The starting design was an antibody Fv set against aspartate ammonia-lyase from Bacillota, or possibly one domain of that enzyme. It sat on a patch of helix and adjoining loop, held mostly through its VH loops.

Target sequence: MSQQKLERSESDSIGTKSVPRDAYYGVQSLRAFENFHITGQTTHPTMIRSLAYIKKACALANGRAGALKPASAKAIEAACDRILAGEYLDQFIQDPIQGGAGTSLNMNANEVIANIAIEILGGEKGDYSLIHPNDEVNRGQSTNDVIPTAGKLTVLFLLEDLYKSLRSLKEAFARKGVEFDSILKMGRTQLQDAVPM

Starting Fv: VH: EVQLQESGPGLVQPSQSLSITCTVSGFSLTNYVQHWVRQSPGKGLEWLGVIYPEDIDYYNAAFISRLSISKDNSKSQVFFKMNSLQTNDTAIYFCVRQEDKTRGLAYWGQGTLVTVSA VL: DVLMTQTPLSLPVSLGDQASISCRSSQTSPNGNSKRKLEWYLQKPGQSPKLLIYKVSNLYSGVPDRFSGSGSGTDFTLKISRVEAADLGVYYCFQRHGLIFTFGGGTKLEIK

The predicted pose of the binder on its target:
Amino acid sequence: MSQQKLERSESDSIGTKSVPRDAYYGVQSLRAFENFHITGQTTHPTMIRSLAYIKKACALANGRAGALKPASAKAIEAACDRILAGEYLDQFIQDPIQGGAGTSLNMNANEVIANIAIEILGGEKGDYSLIHPNDEVNRGQSTNDVIPTAGKLTVLFLLEDLYKSLRSLKEAFARKGVEFDSILKMGRTQLQDAVPM
Amino acid sequence: EVQLQESGPGLVQPSQSLSITCTVSGFSLTNYVQHWVRQSPGKGLEWLGVIYPEDIDYYNAAFISRLSISKDNSKSQVFFKMNSLQTNDTAIYFCVRQEDKTRGLAYWGQGTLVTVSA
Amino acid sequence: DVLMTQTPLSLPVSLGDQASISCRSSQTSPNGNSKRKLEWYLQKPGQSPKLLIYKVSNLYSGVPDRFSGSGSGTDFTLKISRVEAADLGVYYCFQRHGLIFTFGGGTKLEIK
Repeated sequence: MSQQKLERSESDSIGTKSVPRDAYYGVQSLRAFENFHITGQTTHPTMIRSLAYIKKACALANGRAGALKPASAKAIEAACDRILAGEYLDQFIQDPIQGGAGTSLNMNANEVIANIAIEILGGEKGDYSLIHPNDEVNRGQSTNDVIPTAGKLTVLFLLEDLYKSLRSLKEAFARKGVEFDSILKMGRTQLQDAVPM
Repeated sequence: EVQLQESGPGLVQPSQSLSITCTVSGFSLTNYVQHWVRQSPGKGLEWLGVIYPEDIDYYNAAFISRLSISKDNSKSQVFFKMNSLQTNDTAIYFCVRQEDKTRGLAYWGQGTLVTVSA
Repeated sequence: DVLMTQTPLSLPVSLGDQASISCRSSQTSPNGNSKRKLEWYLQKPGQSPKLLIYKVSNLYSGVPDRFSGSGSGTDFTLKISRVEAADLGVYYCFQRHGLIFTFGGGTKLEIK
């Protein structure tokens, strides 16, 4: 029987709290999850993708500006790339309907990205001395900028998918129109044959 | 069996570049962190830099302007290049594999002596 | 820049004595940064360094239990309860904390 701990301890400005050992989200995300239970659903995958793009761009900018160590910026970028590849989507635990202007979703992204980046650098989840979700992943960022931008990107990404589906439907209607036109031509031929010319 | 073997030039003239190749076996470079450490009579052991499986490199601040570390996963080789050598760069250079996330530098090569002399 | 200061530089002992080696980090952290990845290495003449202790106090596989590590904050100690001939050589502390990787200057353990 394994006797390994099932939880790890994390601290924030409020205090220390236990988080599931294998979770990539952290204490702030867990507190928010416990407080917001409106739909019982989690964050839409396209919204997660949008957040990953924004956080990657910020890490690049911060690295180039010297606000992050190069290794930290590269690790955050690589973490974002894993999320963009479809990994860790189950670690975004916030309800899509929230009372708090998206702060909890931003914190969720910061913590998941930090913990992936920590592991990329050979560290253990929760070792925020290596990559810090607030001081490094979120550096130079405000929820009031990040969340609306992510929302706009999400709409743009979904519009692309909608447009592709609409084009496919248009082509399907065109194909059925040709098939239906053949049926109508057969019917019109039968009607013309019955009409004295 | 984990093995690391450094291959370097032995003698280098001042202001020239140093290239060392570390050939590894018994593990994949896609899974393990690699460090470079040197040992000189004046300073003992000195950590020089690291390359992570994701090809993220990081260097001792004193060497960042003249040191690069890279690897070729398919050849199981790690590459160390240092420019502008001076006589105080004379040292034994080690290729080192980190054990895991929490344990330290458990696997060391035998080291290669590099002498910088006119 | 982080400095790791070891004392003493040379430690002469008789076989069977207890030995104690200190390592101090110049990197201050609030209230005992116990998450430092502080390690101890032994290098015997003509050999590569060997890992003895990781995360301050954990013995690496195959290391005899006469070795022990302790410490917190900026001050760390390696103790050898009964020195044997096989323990002679140079001991180095090494800090891995965040992206800080620094060796101490070394302590030579030698016979009186």

Numbering runs sequentially along each chain shown, without an antibody scheme. Binder residues are marked VH or VL, and all others belong to the target.

In CDR-H2, VH Tyr52 lay against Leu121, VH Ile56 against Ala71, Lys74 and Ala75, and VH Tyr58 against Ala71, while VH Glu54 and VH Asp57 formed salt bridges with Arg82 and Lys74, respectively. In CDR-H3, VH Lys101 paired with Glu119 and VH Thr102 rested on Glu124. From CDR-L3, VL Leu99 met Leu130. All structures and binding effects described here are computed estimates that only experiments could confirm.

The first step mutated VH tyrosine 58 to lysine, and predicted binding went sharply downward from that of the starting design, the incumbent or best design so far. The ring had covered Ala71, a small nonpolar helix residue, and with lysine the Fv could no longer be placed reliably. A flexible, charged chain may have been unwelcome so near the target's own lysines, although there was no dependable structure to show it.

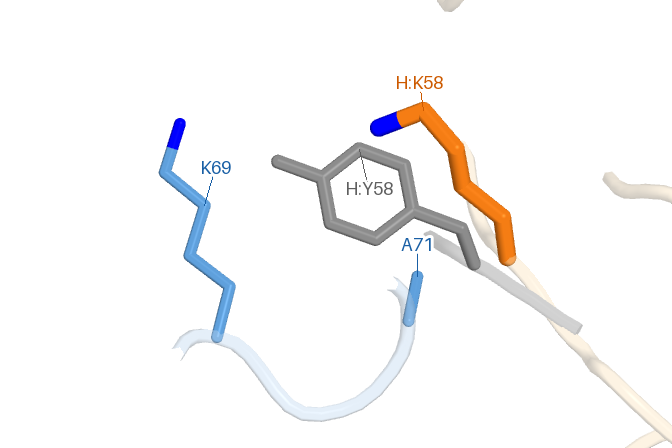
VH tyrosine 58 to lysine near Lys69 and Ala71, with the old side chain gray, the new one orange and target residues blue. These views use one predicted model apiece and draw its polar contacts as dashes; the text follows the consensus of the predictions, so the two can differ.

After VH glutamate 54 was changed to lysine, the binder was expected to bind far more loosely than the incumbent. The glutamate had paired with Arg82 and leaned on Ile120, whereas the mutant had no trustworthy binding geometry. Reversing the charge probably turned an attraction to the arginine into a repulsion.

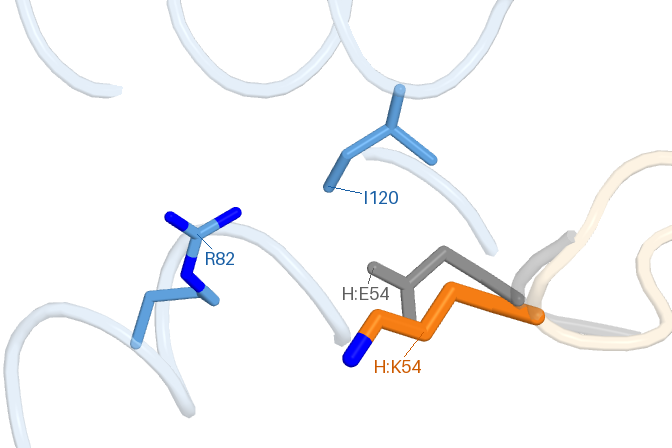
VH glutamate 54 to lysine, shown with the target's Arg82 and Ile120.

VL lysine 55 to valine, in CDR-L2, brought essentially no predicted change and was not kept. The lysine had only grazed Glu124, and valine made no lasting contact with the target. VH Thr102 also lost its hold on Glu124, which suggested that neither contact contributed much in this design.

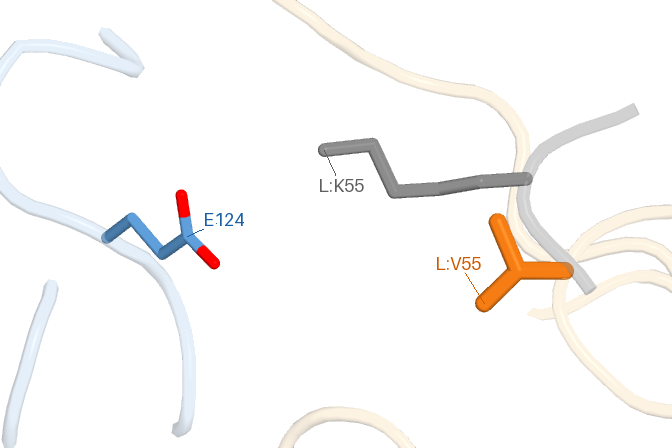
VL lysine 55 to valine beside the target's Glu124.

For VL glycine 98 to methionine, the direction of modelled binding was steeply downward. This CDR-L3 glycine had brushed Ser129 and Leu130, and methionine left the placement of the Fv uncertain. Glycine takes little room and allows backbone angles that other residues resist, so either crowding or a distorted loop could have been responsible.

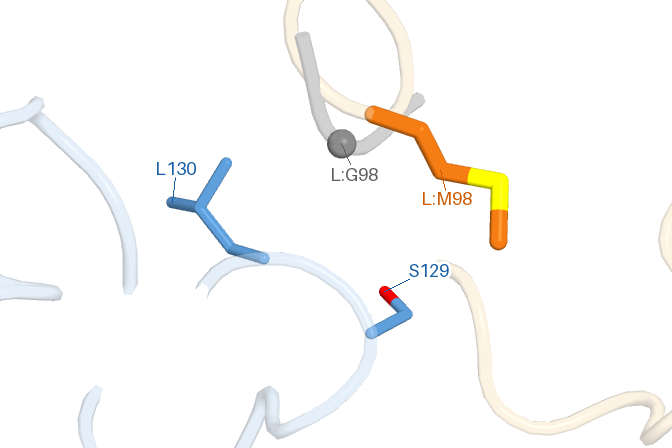
VL glycine 98 to methionine, with Ser129 and Leu130 of the target.

With VH lysine 101 mutated to glutamate, binding was predicted to be much weaker. The lysine had bridged to Glu119 and lain along Gly122 and Gly123, but no convincing complex emerged for the mutant. An acid facing Glu119, with Glu124 close by, would plausibly have been repelled.

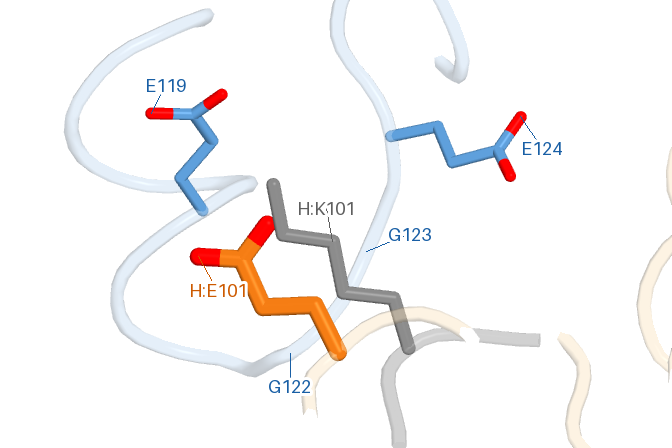
VH lysine 101 to glutamate among the target's Glu119, Gly122, Gly123 and Glu124.

The next step, VL leucine 99 to arginine, was a large computed regression from the incumbent. Leucine had made a hydrophobic contact with Leu130, and with arginine the Fv found no well-defined seat. Burying a charged group against nonpolar surface is costly, which may explain the loss.

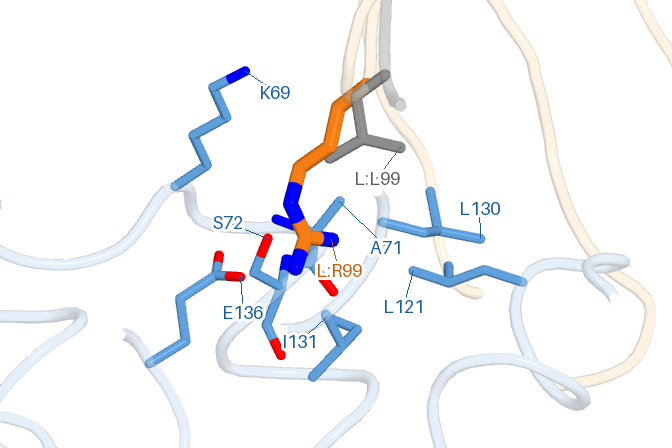
VL leucine 99 to arginine, laid onto the earlier design's pose, with target residues including Lys69, Leu121, Leu130 and Glu136.

VL leucine 99 to lysine sent predicted binding far downward as well. The contact between the two leucines again gave way to an unresolved arrangement. Two long, positive side chains had now fared alike, suggesting a preference for a nonpolar residue, although neither mutation separated charge from shape.

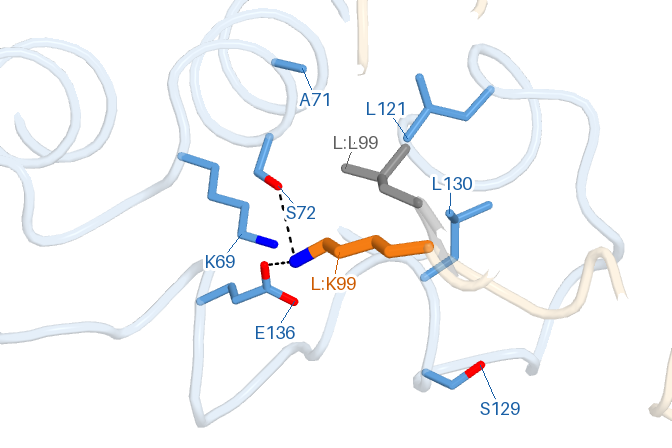
VL leucine 99 to lysine, with target residues including Lys69, Leu121, Ser129 and Leu130.

After VH aspartate 57 became asparagine, the binder was expected to hold on more loosely. The aspartate had formed a salt bridge with Lys74, and the mutant's contacts could not be read with confidence. Because asparagine keeps nearly the same size while dropping the charge, the comparison pointed to the charge as the useful feature.

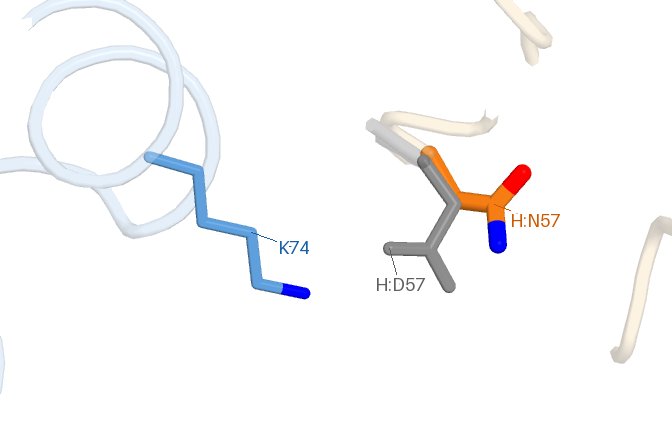
VH aspartate 57 to asparagine next to the target's Lys74.

VH aspartate 57 to lysine was also a predicted regression. A positive group replaced the partner of Lys74, and the binding mode was again uncertain. The outcome resembled that for neutral asparagine, so losing the acid may have mattered more than any added repulsion.

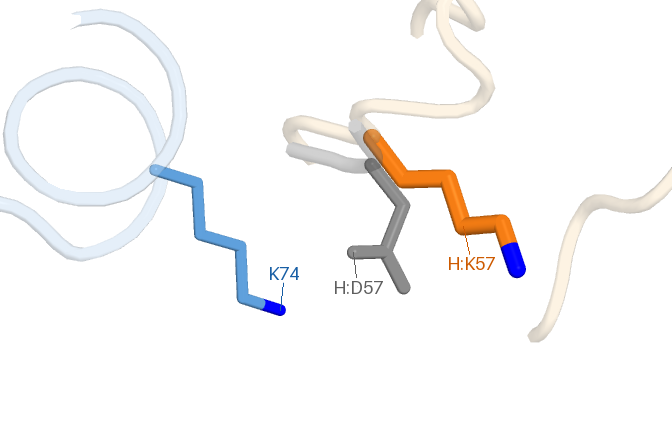
VH aspartate 57 to lysine, drawn with Lys74 of the target.

Mutating VH threonine 102 to phenylalanine moved computed binding downward, leaving the starting design as the incumbent. The small polar threonine had rested against Glu124, while the phenylalanine variant had no reliable placement. A bulky hydrophobic ring was presumably a poor match for this charged stretch of loop.

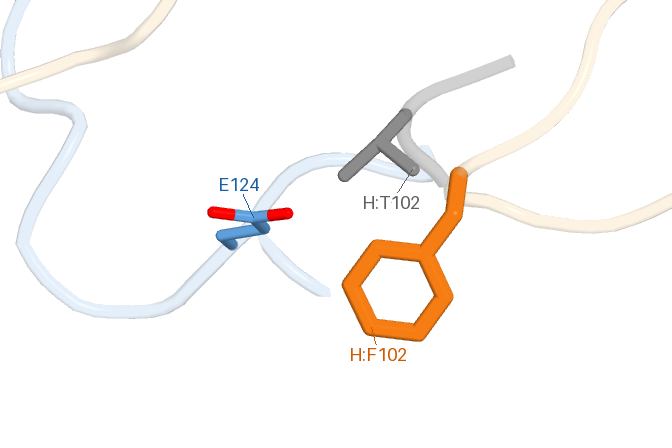
VH threonine 102 to phenylalanine near the target's Glu124.

After VH proline 53 was mutated to leucine, the binder was predicted to bind far more tightly, and this design became the incumbent. Proline had made no persistent contact. Leucine packed against Ile120 and formed a backbone-to-backbone hydrogen bond with it. Elsewhere, VH Glu54 gained contact with Ala78, and VH Gln98 gained a hydrogen bond to the backbone of Gly122. Proline lacks an amide hydrogen and restricts the main chain, so replacing it may have let CDR-H2 settle against the helix while also adding nonpolar surface.

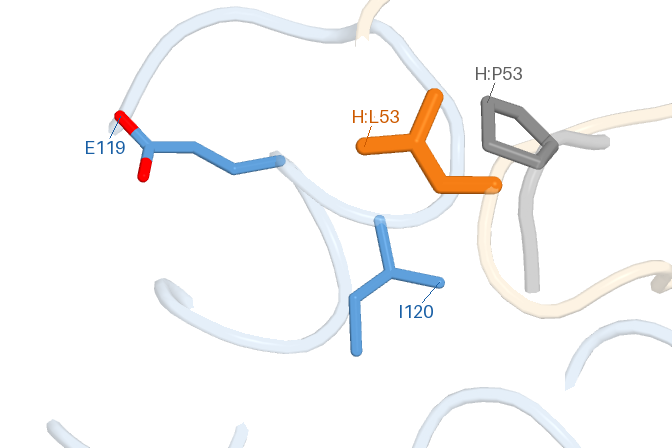
VH proline 53 to leucine, with the target's Glu119 and Ile120.

On that background, VL glycine 98 to asparagine was a modelled regression. Where glycine had skimmed Ser129 and Leu130, asparagine made a backbone hydrogen bond with Lys69, but VL Leu99 lost the contact it had with Lys69 in the incumbent. A new hydrogen bond need not repay the cost of making it. Together with the methionine result, this suggested that the loop needed the small size or flexibility of glycine.

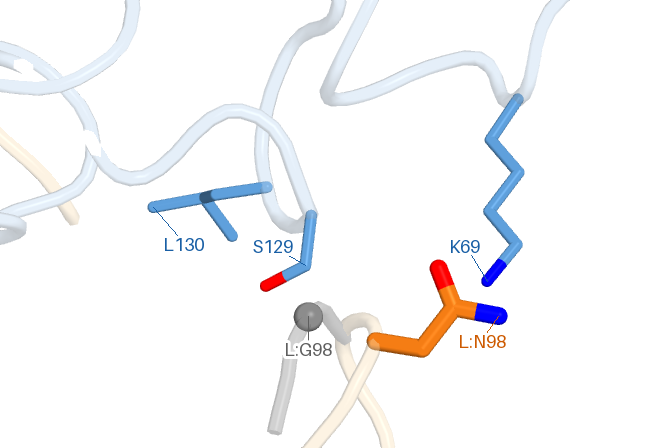
VL glycine 98 to asparagine, shown with the target's Lys69, Ser129 and Leu130.

VH leucine 53 to phenylalanine moved predicted binding in neither direction, so leucine stayed. Phenylalanine preserved both the backbone hydrogen bond and the packing with Ile120, and it also reached Gly122. The site evidently had room for a larger hydrophobic group, but the extra contact brought no clear benefit.

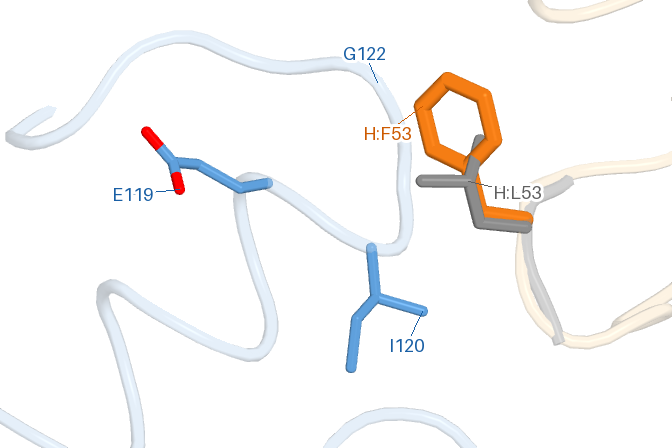
VH leucine 53 to phenylalanine beside Glu119, Ile120 and Gly122 of the target.

After VH leucine 53 was changed to isoleucine, the binder was expected to bind far more loosely. Isoleucine made only glancing contact with Ile120, and the backbone hydrogen bond was gone. Unlike leucine and phenylalanine, it branches at the beta carbon, right beside the main chain, which probably hindered the close approach that the bond required. Hydrophobicity alone was therefore not enough.

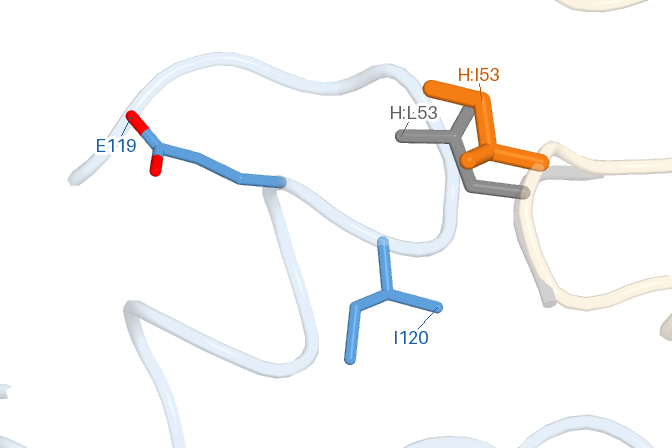
VH leucine 53 to isoleucine, with target residues Glu119 and Ile120.

VH tyrosine 52 to phenylalanine was a predicted improvement on the incumbent and was carried forward. The ring lay against Leu121 before and after, while the contacts of VH Tyr58 with Ala71 and of VL Leu99 with Lys69 disappeared. These contacts did not explain the gain. One possibility is that removing the hydroxyl spared the cost of partly burying a polar group beside a leucine.

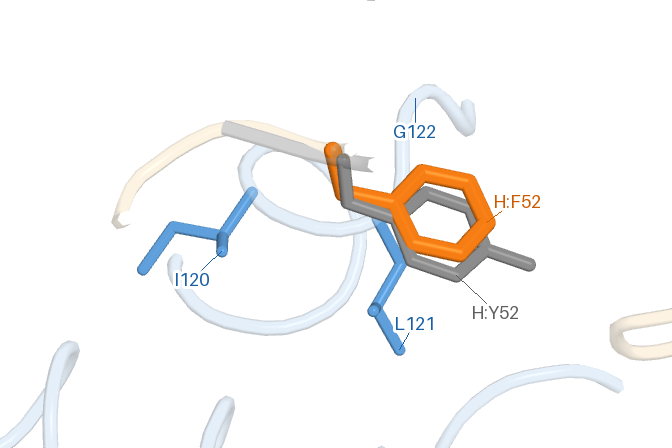
VH tyrosine 52 to phenylalanine near the target's Ile120, Leu121 and Gly122.

The best design overall thus carried two mutations, VH proline 53 to leucine and VH tyrosine 52 to phenylalanine. Its predicted binding was far better than that of the start, and its interface was modelled with confidence.

Final Fv: VH: EVQLQESGPGLVQPSQSLSITCTVSGFSLTNYVQHWVRQSPGKGLEWLGVIFLEDIDYYNAAFISRLSISKDNSKSQVFFKMNSLQTNDTAIYFCVRQEDKTRGLAYWGQGTLVTVSA VL: DVLMTQTPLSLPVSLGDQASISCRSSQTSPNGNSKRKLEWYLQKPGQSPKLLIYKVSNLYSGVPDRFSGSGSGTDFTLKISRVEAADLGVYYCFQRHGLIFTFGGGTKLEIK

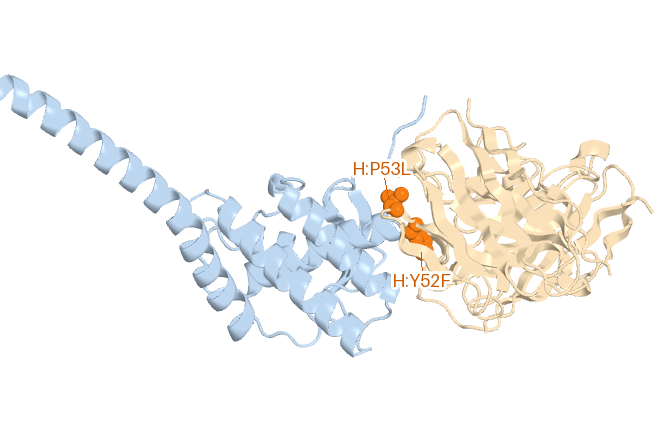
The whole final complex, with the target pale blue, the binder pale orange and the side chains that differ from the start, VH Phe52 and VH Leu53, as orange spheres.

Taken together, the predictions favored a nonpolar center around Ile120 and Leu121. That meant phenylalanine over tyrosine at VH 52, leucine or phenylalanine at VH 53 with its backbone bonded to Ile120, and leucine at VL 99, which ended against Leu121. VH Ile56, never varied, covered Ala71, Lys74 and Ala75. VH Gln98, VH Arg103 and VL Arg96, also untested, made hydrogen bonds to the target backbone from Leu121 to Gly123.

Around that center, the predictions favored complementary charges. In the final complex, VH Glu54 paired with Arg82, VH Arg103 with Glu119, VL Lys37 with Asp127 and VL Lys55 with Glu124, although the last of these lysines had been dispensable at the start. The early steps also supported keeping VH Asp57, VH Tyr58, VH Lys101 and VH Thr102, even though none was among the final contacts. The changes to avoid were reversing the charge at VH 54 or VH 101, removing the acid at VH 57, placing a positive residue at VH 58 or VL 99, adding bulk at VL 98 or VH 102, and using proline or beta-branched isoleucine at VH 53.